The site on this globin posed a problem of mixed chemistry: aliphatic and aromatic side chains lay among charged groups and stretches of loop, and a binder had to compensate for the water displaced from each. Everything concluded here about structures and binding came from computational prediction rather than measurement.

Target globin: MTEPQTTTLYEAIGGDATVRALTQRFYELMDSLPEAARCRAVHPPDLTGSEEKFYEYLTGWLGGPPIYVQKRGHPMLRRRHFIAGIGPAERDEWLFCFTRALEETVSHPKLREIILEPITRLAHHMQNKE

Starting minibinder, 66 residues: SAEERLREFLKQMPPEDARLWAAIFRSLVKAGGGNEAAARVALRAVKRMAYYMSDEPYPLSAEDDQ

Co-folded model of the target and the binder:
Amino acid sequence: MTEPQTTTLYEAIGGDATVRALTQRFYELMDSLPEAARCRAVHPPDLTGSEEKFYEYLTGWLGGPPIYVQKRGHPMLRRRHFIAGIGPAERDEWLFCFTRALEETVSHPKLREIILEPITRLAHHMQNKE
Amino acid sequence: SAEERLREFLKQMPPEDARLWAAIFRSLVKAGGGNEAAARVALRAVKRMAYYMSDEPYPLSAEDDQ
Repeated sequence: MTEPQTTTLYEAIGGDATVRALTQRFYELMDSLPEAARCRAVHPPDLTGSEEKFYEYLTGWLGGPPIYVQKRGHPMLRRRHFIAGIGPAERDEWLFCFTRALEETVSHPKLREIILEPITRLAHHMQNKE
Repeated sequence: SAEERLREFLKQMPPEDARLWAAIFRSLVKAGGGNEAAARVALRAVKRMAYYMSDEPYPLSAEDDQ
């Protein structure tokens, strides 16, 4: 007896452990890299809350358990970020950190490409300054 | 047929979402998934991503409850 091999993107990249590692690494880079200083500056001094929210978001977004929506409702990302003043520099630095964290935590190149394309669209969507 | 419905739905998608669906579908099939299961999972993934990225009121249901 064998179940069909049905795998979400979440499971394909390694599930909870991978999403945890990705989001942890993402914020480590943001907090430490001078190349991310503008993006860092629009975040609170303590990144723990941001990291937990992003972990919850990515988990559901990738097809895992919808824990962000269950706890917090619809993300409404643009409305929630309007006050932060997100311009092109903050967007590009955000993407730089995400791309590097993704390279370090998701080994399969095609899975990285599949994830990165819509994440890039998301980052451009969240920009609210020129 | 289910295949026919999927084709009609994909035609109505924005081109970037349809391309994303195809990339996910191919990756899941390569990972050993059956074609029908991979197609459904890929569609759910694209819909899930669209829901999370939308600024508008979400649909009445979280979808895929049918």

Each variant carried one replacement in the binder and was compared with the reference, the best design up to that point. Replacements were carried forward only where stated.

## Variant 1: Y52V

Y52, in binder helix 3, lay against target Y57, G60, W61 and V69, with a backbone hydrogen bond to Y57. With Y52V, predicted affinity fell far below that of the reference. No reliable pose emerged, but valine was probably too short to cover the surface spanned by the ring.

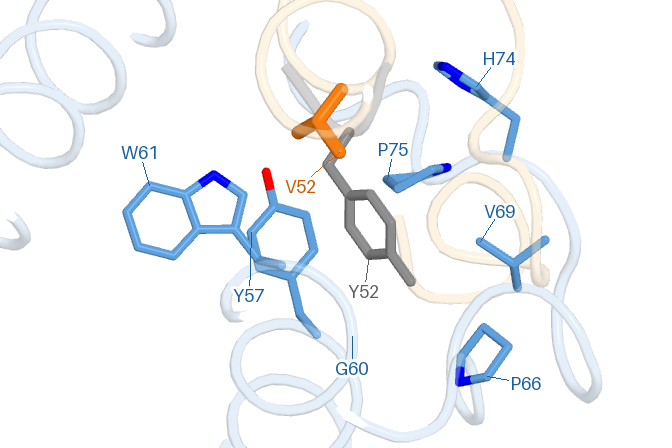
Y52V overlaid on the reference pose near target Y57, G60 and W61, with the old side chain gray, the new one orange and target residues blue. Throughout, dashed lines are the polar contacts of just the one model drawn; the discussion ignores those that don't recur across predictions.

## Variant 2: Y52E

Y52E put a carboxylate in place of the same ring beside target Y57 and W61. On this prediction, it made binding much weaker. The binder could not be placed with confidence; losing aromatic packing and bringing charge to a largely nonpolar patch may both have been costly.

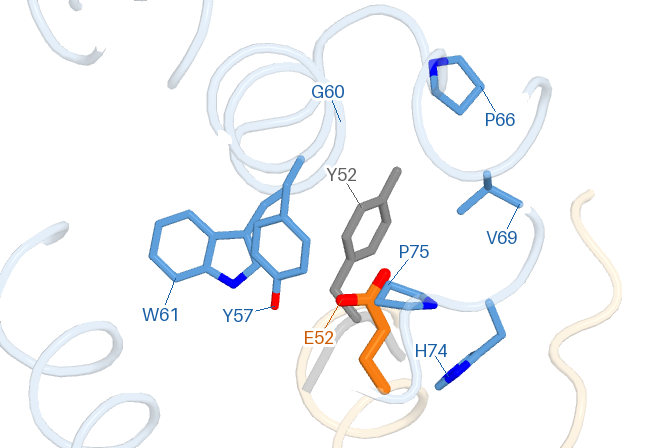
Y52E overlaid on the reference pose near target Y57, W61 and V69.

## Variant 3: Y51R

Binder Y51, in helix 3, met target H74 through packing and a backbone hydrogen bond. After Y51R, the modelled binder held on about as tightly as the reference. Arginine only grazed H74, and the pose shifted, rearranging helix 2 contacts with target I114 and P118. This ring appeared dispensable.

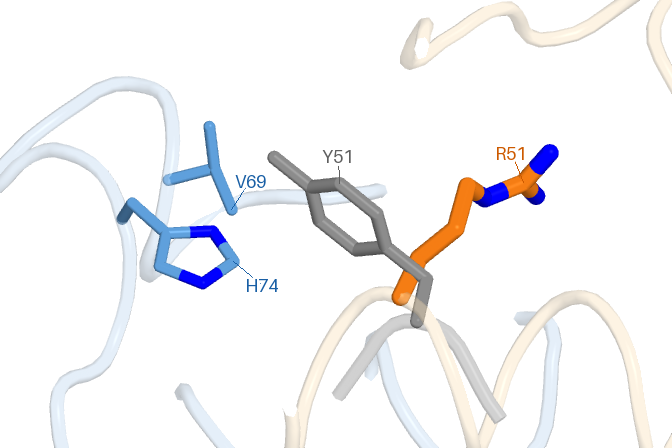
Y51R beside target V69 and H74.

## Variant 4: M49Y

Binder M49, in helix 3, rested on target W61. With M49Y, the predicted complex seemed more loosely bound. Its geometry was uncertain, but a broad, rigid ring may have fitted poorly where flexible methionine could adapt.

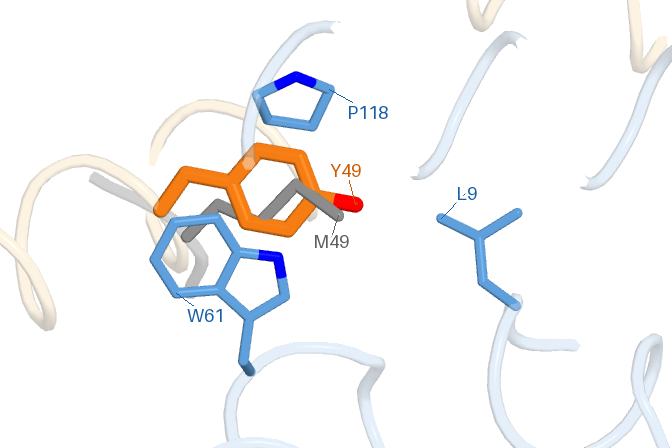
M49Y near target L9, W61 and P118.

## Variant 5: M49G

M49G removed the side chain that touched target W61 altogether. Following this replacement, computed binding was greatly reduced. No dependable pose was obtained. Glycine presumably gave up nonpolar contact and may also have loosened helix 3.

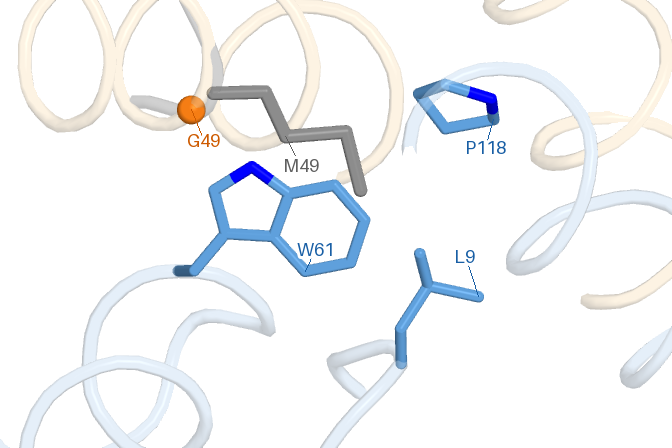
M49G overlaid on the reference pose near target L9, W61 and P118.

## Variant 6: K30E

Binder K30, in helix 2, had no persistent target contact. The charge reversal K30E left predicted affinity about level with the reference. Glutamate formed a salt bridge with target K110, but such pairs often yield little when water competes for both charges.

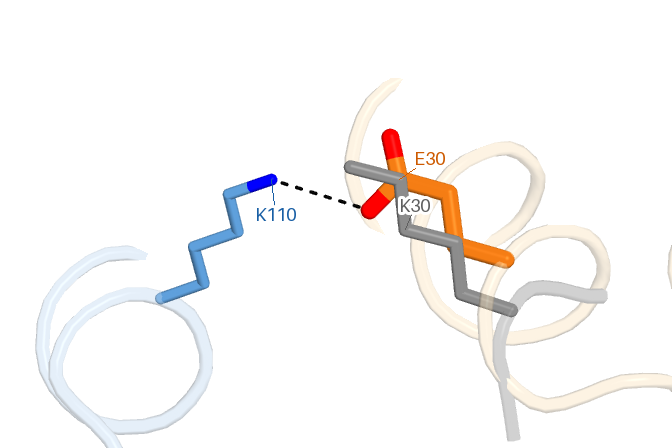
K30E beside target K110.

## Variant 7: R48P

Binder R48, in helix 3, hydrogen-bonded to the backbone of target G60 and G64 and lay against G60 and W61. R48P was predicted to make binding much weaker. The pose was unresolved. Proline cannot donate those bonds and tends to disrupt helices, and either effect could have been responsible.

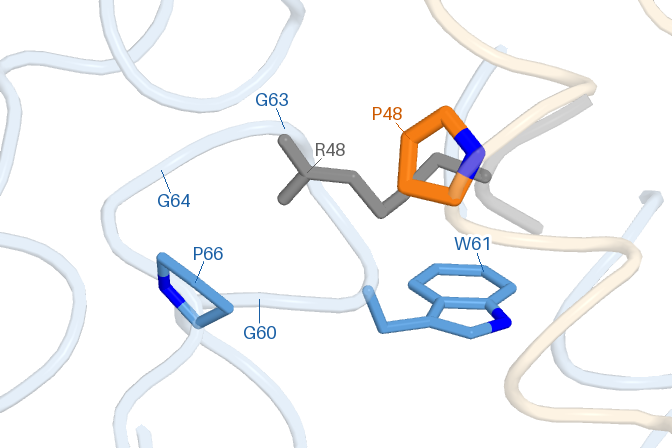
R48P near target G60, W61 and G64.

## Variant 8: I24V

Binder I24, in helix 2, contacted target L9 and I114. After I24V, the modelled binder held on far more tightly, and this variant became the reference. The pose shifted: V24 and binder W21 settled against target P118, while binder L20 gained target E117 and R121. Trimming a single carbon apparently allowed helix 2 to seat better along the target helix.

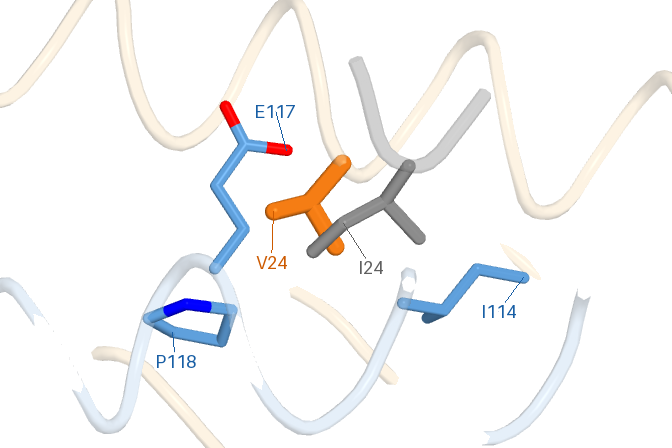
I24V near target I114, E117 and P118, with the old binder overlaid on the new pose.

## Variant 9: A31L

Binder A31, further along helix 2, scarcely reached target I114. With A31L, the predicted complex seemed more tightly bound, and the replacement joined I24V in the reference. Leucine met target L111, probably extending the nonpolar interface enough to outweigh a lost contact between binder P57 and target H74.

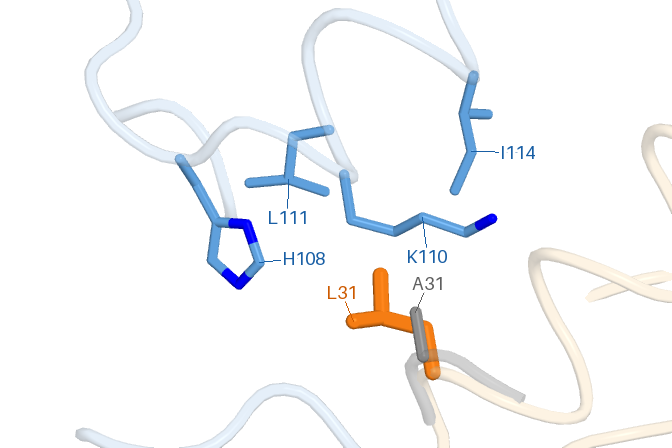
A31L near target H108, K110, L111 and I114.

## Variant 10: L20Y

Binder L20, in helix 2, nestled among target E117, P118 and R121. Following L20Y, computed binding was reduced. Tyrosine kept only R121, and in the shifted pose binder W21 and V24 left target P118, while binder S27 left target I114. The larger ring seemed to pry the helix from its seat.

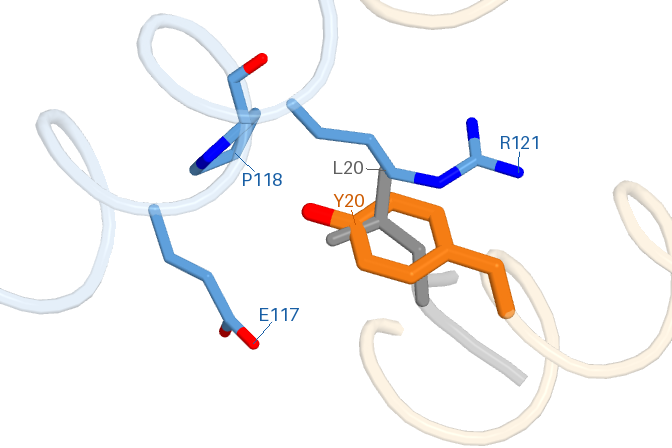
L20Y beside target E117, P118 and R121.

## Variant 11: Y52L

Binder Y52 now covered target P75 as well as Y57, G60, W61 and V69. Y52L lowered predicted affinity sharply. Leucine retained the backbone hydrogen bond to Y57 and most of the packing, but it missed V69, the pose moved, and binder D55 lost its hydrogen bond to target H125. Together with the valine and glutamate variants, this suggested that the ring's reach and shape mattered beyond hydrophobicity alone.

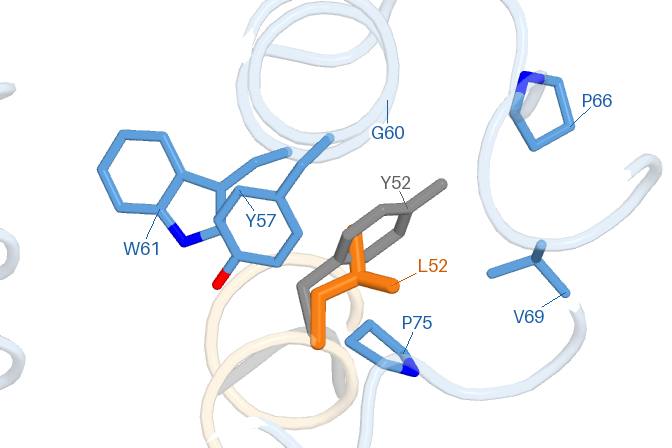
Y52L among target Y57, W61, V69 and P75.

## Variant 12: M49V

In the current reference, binder M49 touched target L9 and W61, with a backbone hydrogen bond to W61. On this prediction, M49V made binding much weaker. Valine kept only the W61 packing, and binder M53 met target R121 in a shifted pose. Given the tyrosine and glycine results, the position seemed to need a long but slender side chain.

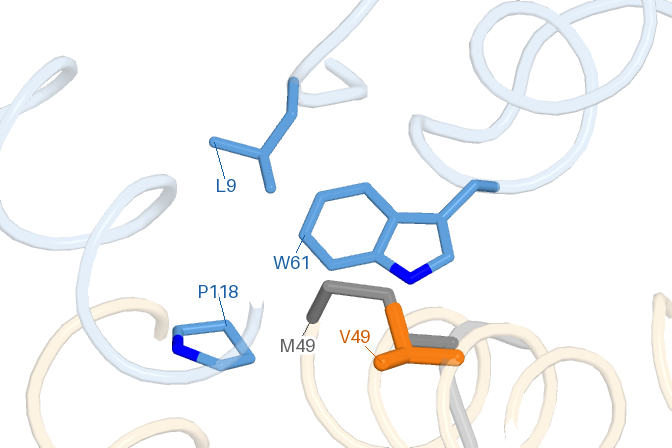
M49V near target L9, W61 and P118.

## Variant 13: L28G

Binder L28, in helix 2, bridged target L9 and I114. After L28G, the modelled binder held on more loosely than the reference. Glycine merely brushed I114, and the pose changed. New contacts from binder L31 to target K110 and I114 apparently could not offset the lost packing and glycine's poor helix propensity.

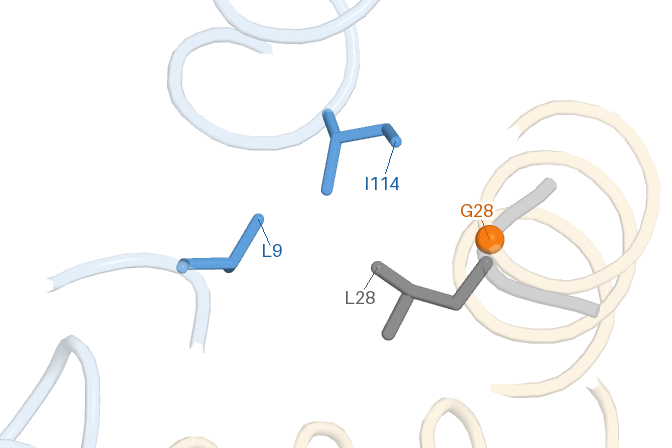
L28G beside target L9 and I114.

## Variant 14: M53D

Binder M53, in helix 3, sat among target W61, P118, I119 and L122. With M53D, the predicted complex seemed far more loosely bound. Aspartate still touched L122 and formed hydrogen bonds with target Y57 and W61, plus a backbone one with H125. The pose shifted, separating binder L31 from target L111 and moving binder D55 from target H125 toward M76, L77 and R79. The new polar bonds probably could not repay the cost of burying a charge in a nonpolar pocket.

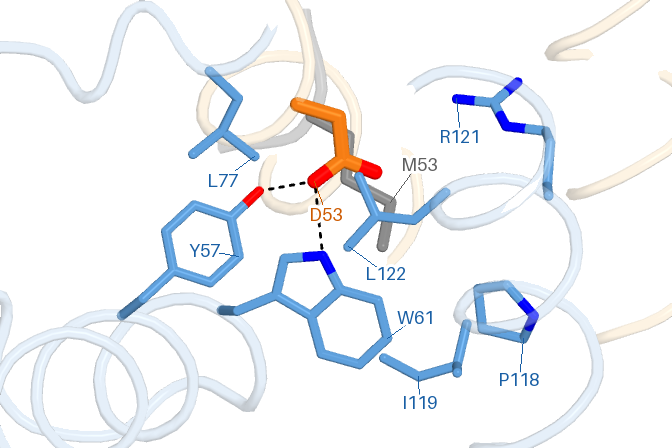
M53D among target Y57, W61, I119 and L122.

## Variant 15: G32P

Binder G32, in helix 2, made no lasting contact with the target. Following G32P, computed binding was reduced. Proline made none either, and binder L31 gained target I114, so the contacts did not explain the result. Backbone strain was one possibility.

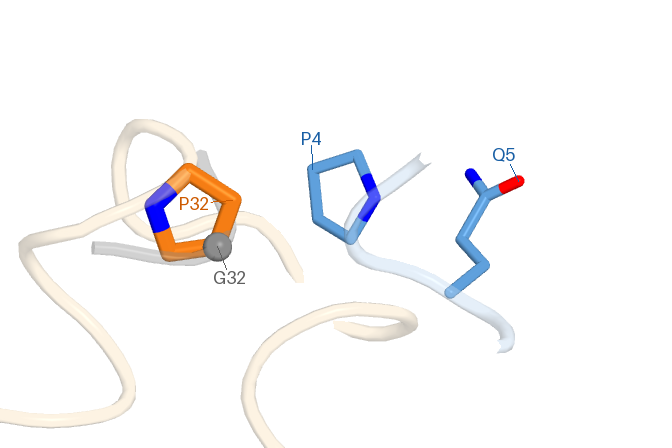
G32P near target P4 and Q5.

## Variant 16: E16D

Binder E16, in helix 2, engaged target R121 through a salt bridge, packing and a backbone hydrogen bond. E16D neither raised nor lowered predicted affinity appreciably. The shorter aspartate hardly reached R121. Gains elsewhere may have compensated, as binder N35 hydrogen-bonded to target Q5, binder E56 paired with target R79, and binder P57 touched target H74.

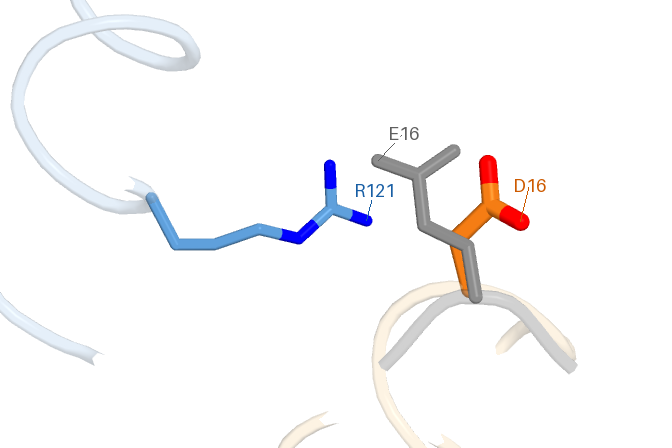
E16D beside target R121.

## Final design and site preferences

The best design combined I24V and A31L. It was predicted to bind far better than the start, with a confidently modelled interface.

Final sequence: SAEERLREFLKQMPPEDARLWAAVFRSLVKLGGGNEAAARVALRAVKRMAYYMSDEPYPLSAEDDQ

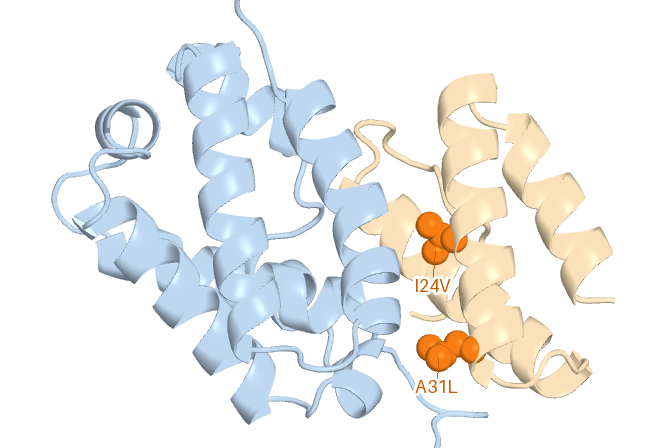
The final complex, with the target pale blue, the binder pale orange and the side chains from I24V and A31L as orange spheres.

On binder helix 3, the predictions favored a cluster around target W61: an aromatic ring at position 52, long, flexible nonpolar side chains at 49 and 53, and arginine at 48 to bond with the backbone of target G60 and G64. Every replacement tried at these positions weakened predicted binding.

On helix 2, they favored aliphatic residues of matched size: leucine at 20 and the smaller valine at 24 against target P118, leucine at 28 against target L9 and I114, and leucine at 31 against target L111. Binder E16 and D17 paired with target R121, and binder D55 met target R78 and H125, although shortening residue 16 made little difference, as did the replacements at 30 and 51.

The models disfavored bulky rings at 20 and 49, smaller side chains at 28, 49 and 52, carboxylates at 52 and 53, and proline at 32 and 48. Overall, they rewarded close nonpolar fit more than added polar bonds.